The target is the four helix bundle protein from Bacillales.

Target sequence: MWVPDFRKNALYQRSLDLAHEVYRTVEEDGENIEETEAIQLRKRVVRITKKITHAIVQQNIKMKFKSLNEAKLELELLLKQVYKLCDKKRIDEFNGFNIDYYADQVIKLTNHYFGKYRKEKPSCKD

Starting minibinder sequence: SDEFFQQLKQAFGPLNKESQLIFLKDLRDIFAEDDGNEADADDDATEVAALDEMIPALADGSESMNADD

Here is the predicted structure of the unmutated complex.
Amino acid sequence: MWVPDFRKNALYQRSLDLAHEVYRTVEEDGENIEETEAIQLRKRVVRITKKITHAIVQQNIKMKFKSLNEAKLELELLLKQVYKLCDKKRIDEFNGFNIDYYADQVIKLTNHYFGKYRKEKPSCKD
Amino acid sequence: SDEFFQQLKQAFGPLNKESQLIFLKDLRDIFAEDDGNEADADDDATEVAALDEMIPALADGSESMNADD
Repeated sequence: MWVPDFRKNALYQRSLDLAHEVYRTVEEDGENIEETEAIQLRKRVVRITKKITHAIVQQNIKMKFKSLNEAKLELELLLKQVYKLCDKKRIDEFNGFNIDYYADQVIKLTNHYFGKYRKEKPSCKD
Repeated sequence: SDEFFQQLKQAFGPLNKESQLIFLKDLRDIFAEDDGNEADADDDATEVAALDEMIPALADGSESMNADD
């Protein structure tokens, strides 16, 4: 087993890129976003990052899947909130598109790691 | 810990200082939350401790960060 420094993991790095876009959007569009929604957007994306770090470092396969599923749920909630704010013209459509782009990259890598971890699970003795 | 700080700085360096501080505080608060995952508690506490050191250093506008490296 290689030594997993989660900070070099591609899934973690994409989650930081997503967090950057969310924080940049709140910085740029913040006058149009209510404080409670800005707080929720920021904390939600940070929670995604936390769940991803748990998935990477956790040795227990069932806990890895649990953390990845929780991250995917938070990603879906993040995108629903972003789309709602775009519909209300609180977030610029271009910024919403950028967040969606990076969220899709995180989702794709999450699905990739689901397949990888399931395949690596001992099959005959589990 | 140095690699952790450098990675966060590279990702959030383009943002203004207020946004950087809000991000670190949000990160600290989220890792400090008890979400029922006791298996992760030691790792989360390690991250919280690191963030508790980084936040005051950034808030001071400190020259001790990358200027002397």

All structures and binding effects here are computed, not measured, and may be mistaken.

The first variant combines Asp29Gly and Ile30Phe in the binder's second helix. Asp29 forms a salt bridge with target Lys43, while Ile30 lies against target Lys43, Val46, Arg47 and Lys50. The pair is expected to weaken binding, so the starting design remains the incumbent, the best so far. No reliable bound structure emerges. Glycine may loosen the helix, or phenylalanine may crowd its neighbours.

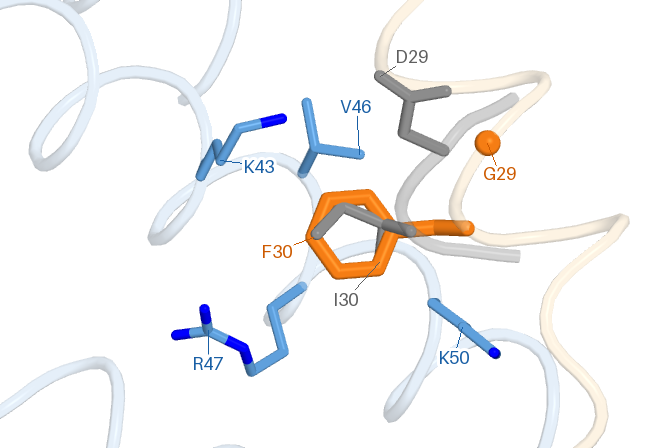
Asp29Gly and Ile30Phe, with old side chains gray, new ones orange, and target Lys43, Val46, Arg47 and Lys50 blue. The close-ups each come from a single predicted structure, whose polar contacts are dashed; the text goes by what most predictions agree on, which may be fewer bonds.

Ser19Phe replaces a second-helix serine that grazes target Tyr23 and Glu27. If it were made, predicted binding would be severely compromised. The complex becomes uncertain, plausibly because a large ring cannot fit where serine sits.

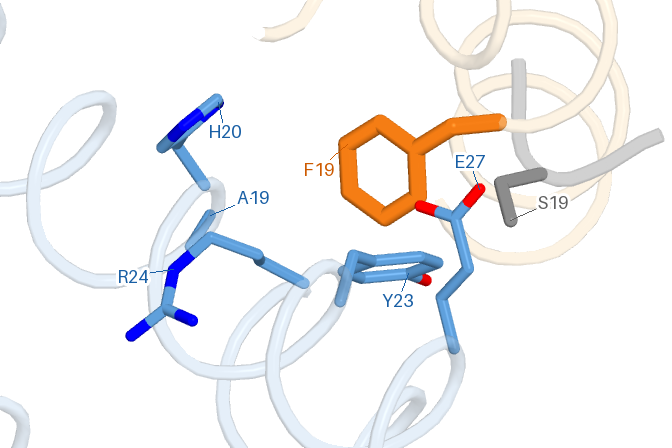
Ser19Phe laid onto the incumbent's pose, near target Tyr23 and Glu27.

Glu33Arg reverses the charge of a loop residue salt-bridged to target Arg47. On this prediction, it would make binding much weaker. Its new contacts cannot be trusted, but replacing attraction with repulsion is a likely cause.

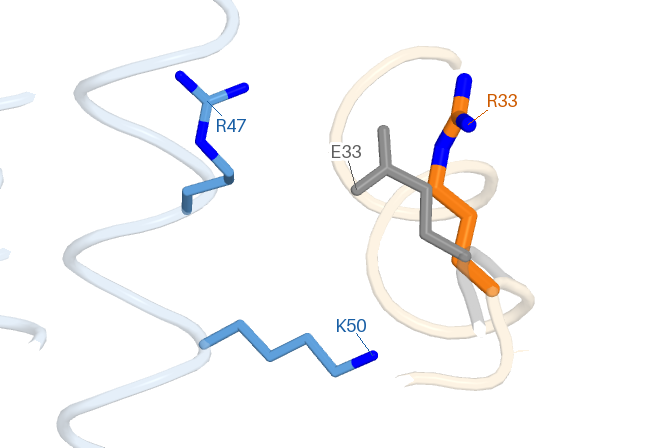
Glu33Arg beside target Arg47 and Lys50.

Asp26Trp alters a second-helix residue that hydrogen-bonds to target Tyr23 and forms salt bridges with target Arg42 and Lys43. It is expected to weaken binding greatly. No dependable arrangement is found, probably because a bulky, neutral indole cannot replace a compact carboxylate among these partners.

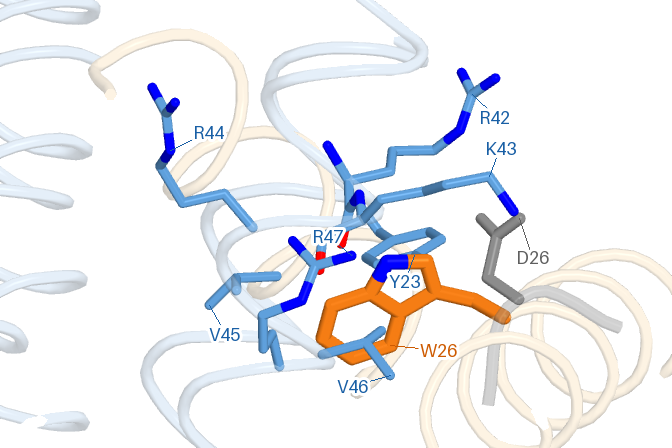
Asp26Trp superimposed on the incumbent's pose, among target Tyr23, Arg42 and Lys43.

Phe23Thr, in the same helix, replaces a ring resting on target Tyr23 and Val46. With this mutation, modelled binding would probably suffer badly. The binder's placement becomes unclear. Threonine seems too short to cover this hydrophobic patch, and it also suits helices less well.

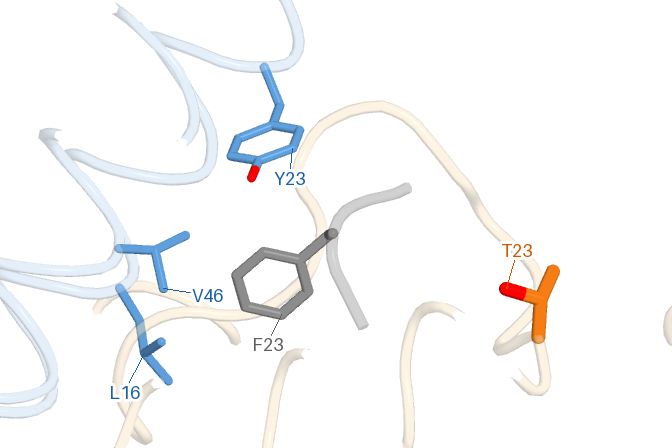
Phe23Thr laid onto the incumbent's pose, with target Leu16, Tyr23 and Val46.

Ala39Ser adds a hydroxyl to a third-helix residue that just reaches target Gln58. The prediction is that binding would be little different. Serine gains a hydrogen bond to Gln58, which may merely replace bonds to water. The mutation is not kept.

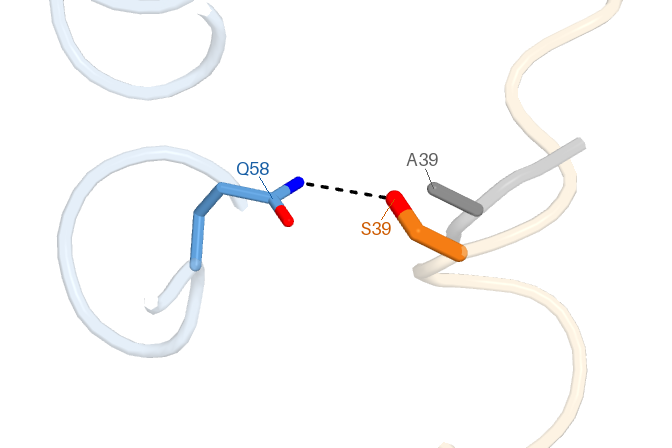
Ala39Ser next to target Gln58.

The next variant joins Asn16His to Ile30Gln. Loop residue Asn16 hydrogen-bonds to target Glu27, and Ile30 contacts target Val46 and the basic residues around it. Together they are expected to leave binding about as it is, and neither is retained. Histidine preserves the bonds to Glu27, while glutamine still lies along target Val46, Arg47 and Lys50, suggesting that a flexible polar chain can serve here. Among other shifts, binder Asp29 loses its salt bridge, which therefore appears dispensable.

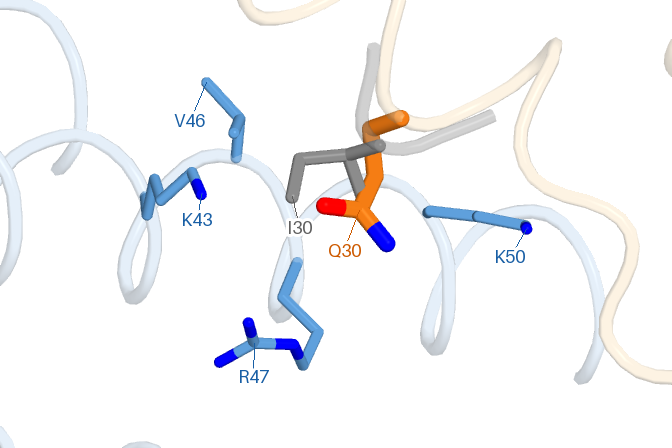
Ile30Gln among target Lys43, Val46, Arg47 and Lys50.

Asn37Phe changes a loop residue in faint contact with target His54 and Met63. If it were made, computed binding would be essentially untouched. The ring settles against both residues and target Gln58, and the contacts do not explain why this brings no gain. The incumbent stands.

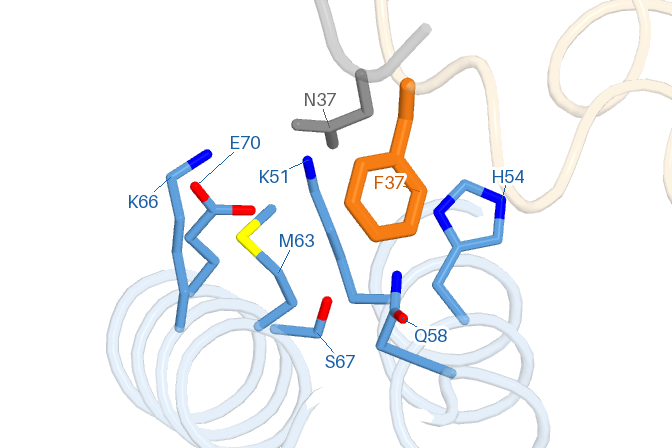
Asn37Phe near target His54, Gln58 and Met63.

Gln7Asp and Ser19Asp introduce two acids. Gln7, in the first helix, leans on target Arg7 and hydrogen-bonds to its backbone; Ser19 skirts target Tyr23 and Glu27. On this prediction, the pair would make binding far weaker. No credible complex results. Asp7 may be too short to reach the backbone, and Asp19 may repel Glu27, but their effects cannot be separated.

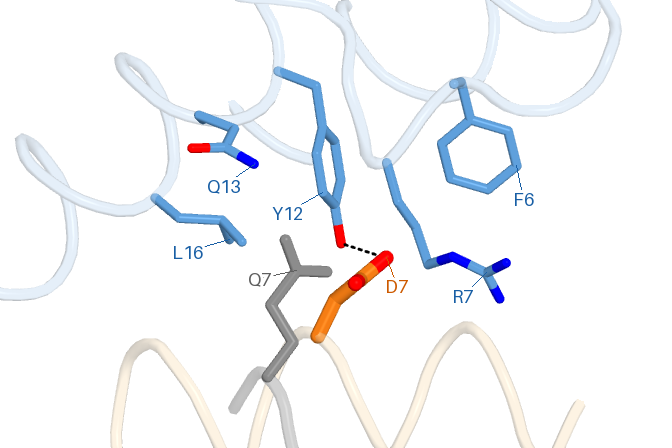
Gln7Asp with target Arg7, Tyr12 and Leu16.

Pro14Asp lies in the loop between the binder's first two helices, where proline rests on target His20. It is expected to improve binding greatly, and this variant becomes the incumbent. Aspartate keeps the contact and adds a hydrogen bond to His20. A carboxylate suits an imidazole partner, and removing proline may also let the loop adjust. Elsewhere, binder Phe31 gains contact with target Thr53, while binder Ala11 leaves target Leu16 and binder Asp29 loses its salt bridge.

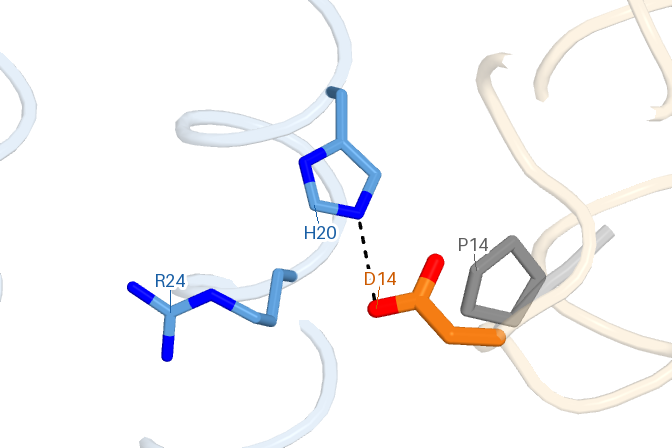
Pro14Asp beside target His20 and Arg24.

On this background come Leu8Ile and Asn37Leu. First-helix Leu8 sits against target Leu16, and Asn37 now brushes target Gln58 and Met63. If both were made, predicted binding would be compromised. Ile8 scarcely reaches Leu16, Leu37 only skims target Lys66, and binder Asp40 loses its hydrogen bond to target Gln58. Isoleucine's branching near the backbone may spoil the fit, although either mutation could be responsible.

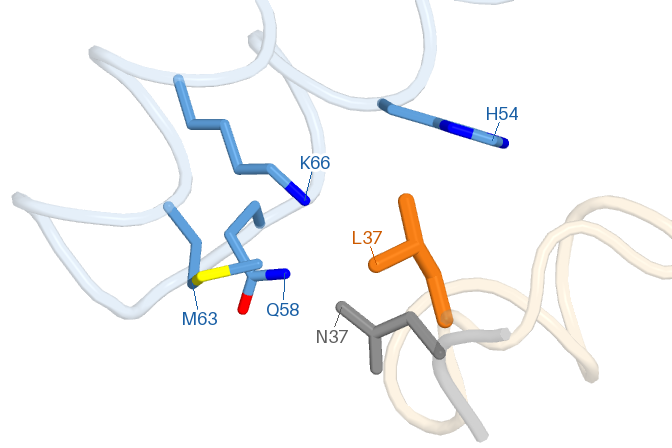
Asn37Leu with target His54, Gln58, Met63 and Lys66.

Ser19Thr adds a methyl group to a serine that, in the incumbent, hydrogen-bonds to target Glu27. As modelled, it would make binding no different to speak of, so serine stays. Threonine keeps the bond and gains contact with target Tyr23. A small hydroxyl-bearing side chain appears to suffice at this position.

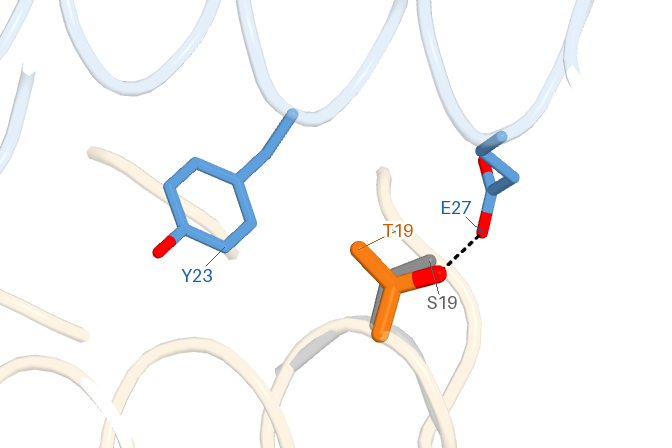
Ser19Thr beside target Tyr23 and Glu27.

Asp40Val replaces a third-helix acid that lies against target His54 and Gln58 and hydrogen-bonds to both. It is expected to improve binding, and joins Asp14 in the incumbent. Valine touches the same residues without those bonds, and binder Asn37 now hydrogen-bonds to Gln58. Valine may cover this surface without the cost of stripping water from a charge.

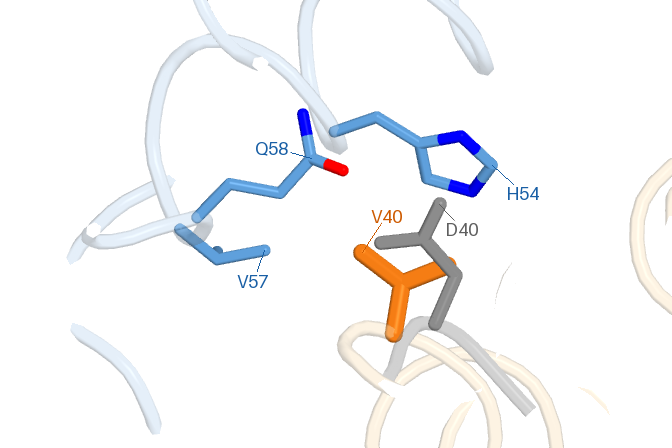
Asp40Val against target His54, Val57 and Gln58.

Glu47Ile and Glu63Ile follow together. Third-helix Glu47 forms a salt bridge with target Arg7, whereas loop residue Glu63 has no persistent target contact. If both were made, computed binding would probably be improved, and both are carried forward. Ile47 meets target Phe6, while Arg7 gains a salt bridge with binder Glu3 and contact with binder Gln7. Ile63 still has no steady partner. Hydrophobic packing at position 47 is the likelier explanation, though no variant isolates it.

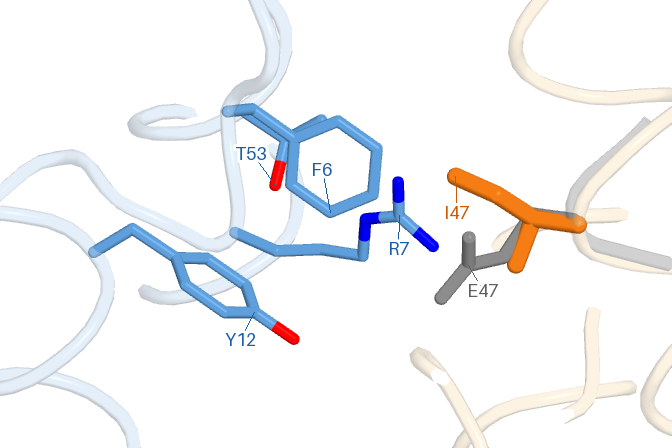
Glu47Ile near target Phe6 and Arg7.

Leu8Val and Phe31Gln alter two hydrophobic contacts: Leu8 with target Leu16, and second-helix Phe31 with target Lys50 and Thr53. On this prediction, they would make binding much weaker. Val8 makes no lasting contact, Gln31 hardly meets Lys50, and binder Gln7 loses a hydrogen bond to target Tyr12. Lost nonpolar packing probably accounts for the decline, with each site's share unknown.

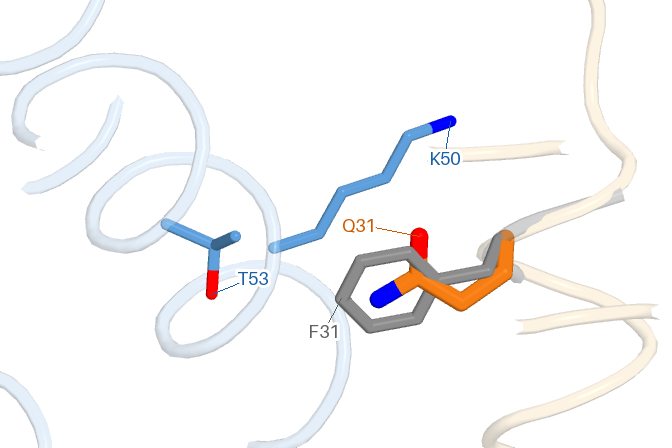
Phe31Gln beside target Lys50 and Thr53.

Glu3Asp and Gln7Phe both fall in the first helix. Glu3 pairs with target Arg7 while close to the like-charged target Asp5. Gln7 touches target Arg7, Tyr12 and Leu16, hydrogen-bonding to Tyr12 and the Arg7 backbone. The combination is expected to weaken binding. The shorter Asp3 loses the salt bridge yet stays near Asp5, and Phe7 lies on target Arg7 and Lys8 without the hydrogen bonds. Either loss of polar pairing could matter.

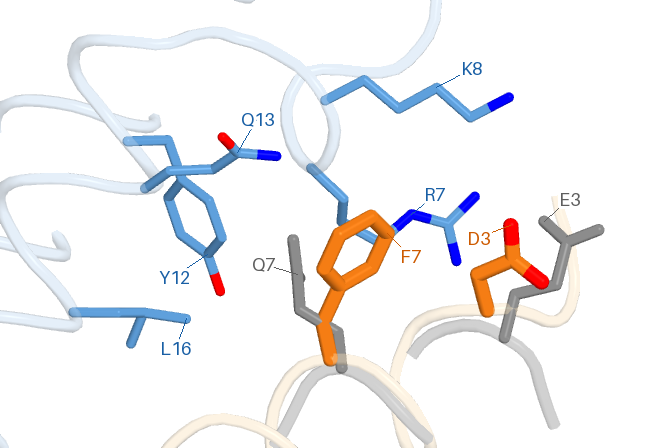
Glu3Asp and Gln7Phe with target Arg7, Lys8, Tyr12 and Leu16.

Asp43Leu replaces a third-helix residue resting on target Val57. If it were made, predicted binding would be largely unaffected. Leucine keeps that contact and reaches target Phe6, but binder Gln7 loses its hydrogen bond to target Tyr12, perhaps offsetting the gain. Aspartate is retained.

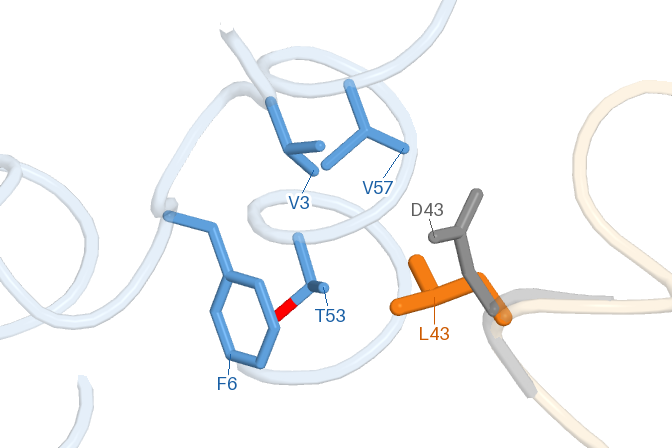
Asp43Leu near target Phe6 and Val57.

The best design of the series carries Pro14Asp, Asp40Val, Glu47Ile and Glu63Ile. It is predicted to bind far better than the start, with a confidently modelled interface.

Final sequence: SDEFFQQLKQAFGDLNKESQLIFLKDLRDIFAEDDGNEAVADDDATIVAALDEMIPALADGSISMNADD

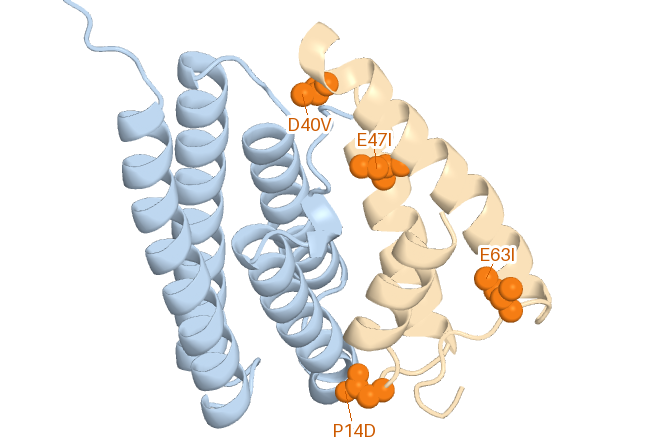
The final complex, with the target pale blue, the binder pale orange and the mutated side chains as orange spheres.

Against this target, the predictions favor hydrophobic packing bordered by well-matched polar groups. Binder Phe23 covers target Tyr23 and Val46, with Phe12, Leu15 and Leu27 packing nearby. Binder Leu8 and Phe31 also seem worth preserving, though the evidence comes from paired mutations. Acids are favored at binder positions 26 and 33, facing target Arg42, Lys43 and Arg47, and aspartate at 14, facing target His20. Position 7 appears suited to glutamine's hydrogen bonds, and position 19 to serine or threonine.

Along the binder's third helix, the predictions favor valine at 40, against target His54 and Gln58, and probably isoleucine at 47, against target Phe6. They disfavor large rings at binder positions 19 and 26, a small polar residue at 23 and a positive charge at 33. The extra contacts gained at binder positions 37, 39 and 43 bring no clear predicted benefit.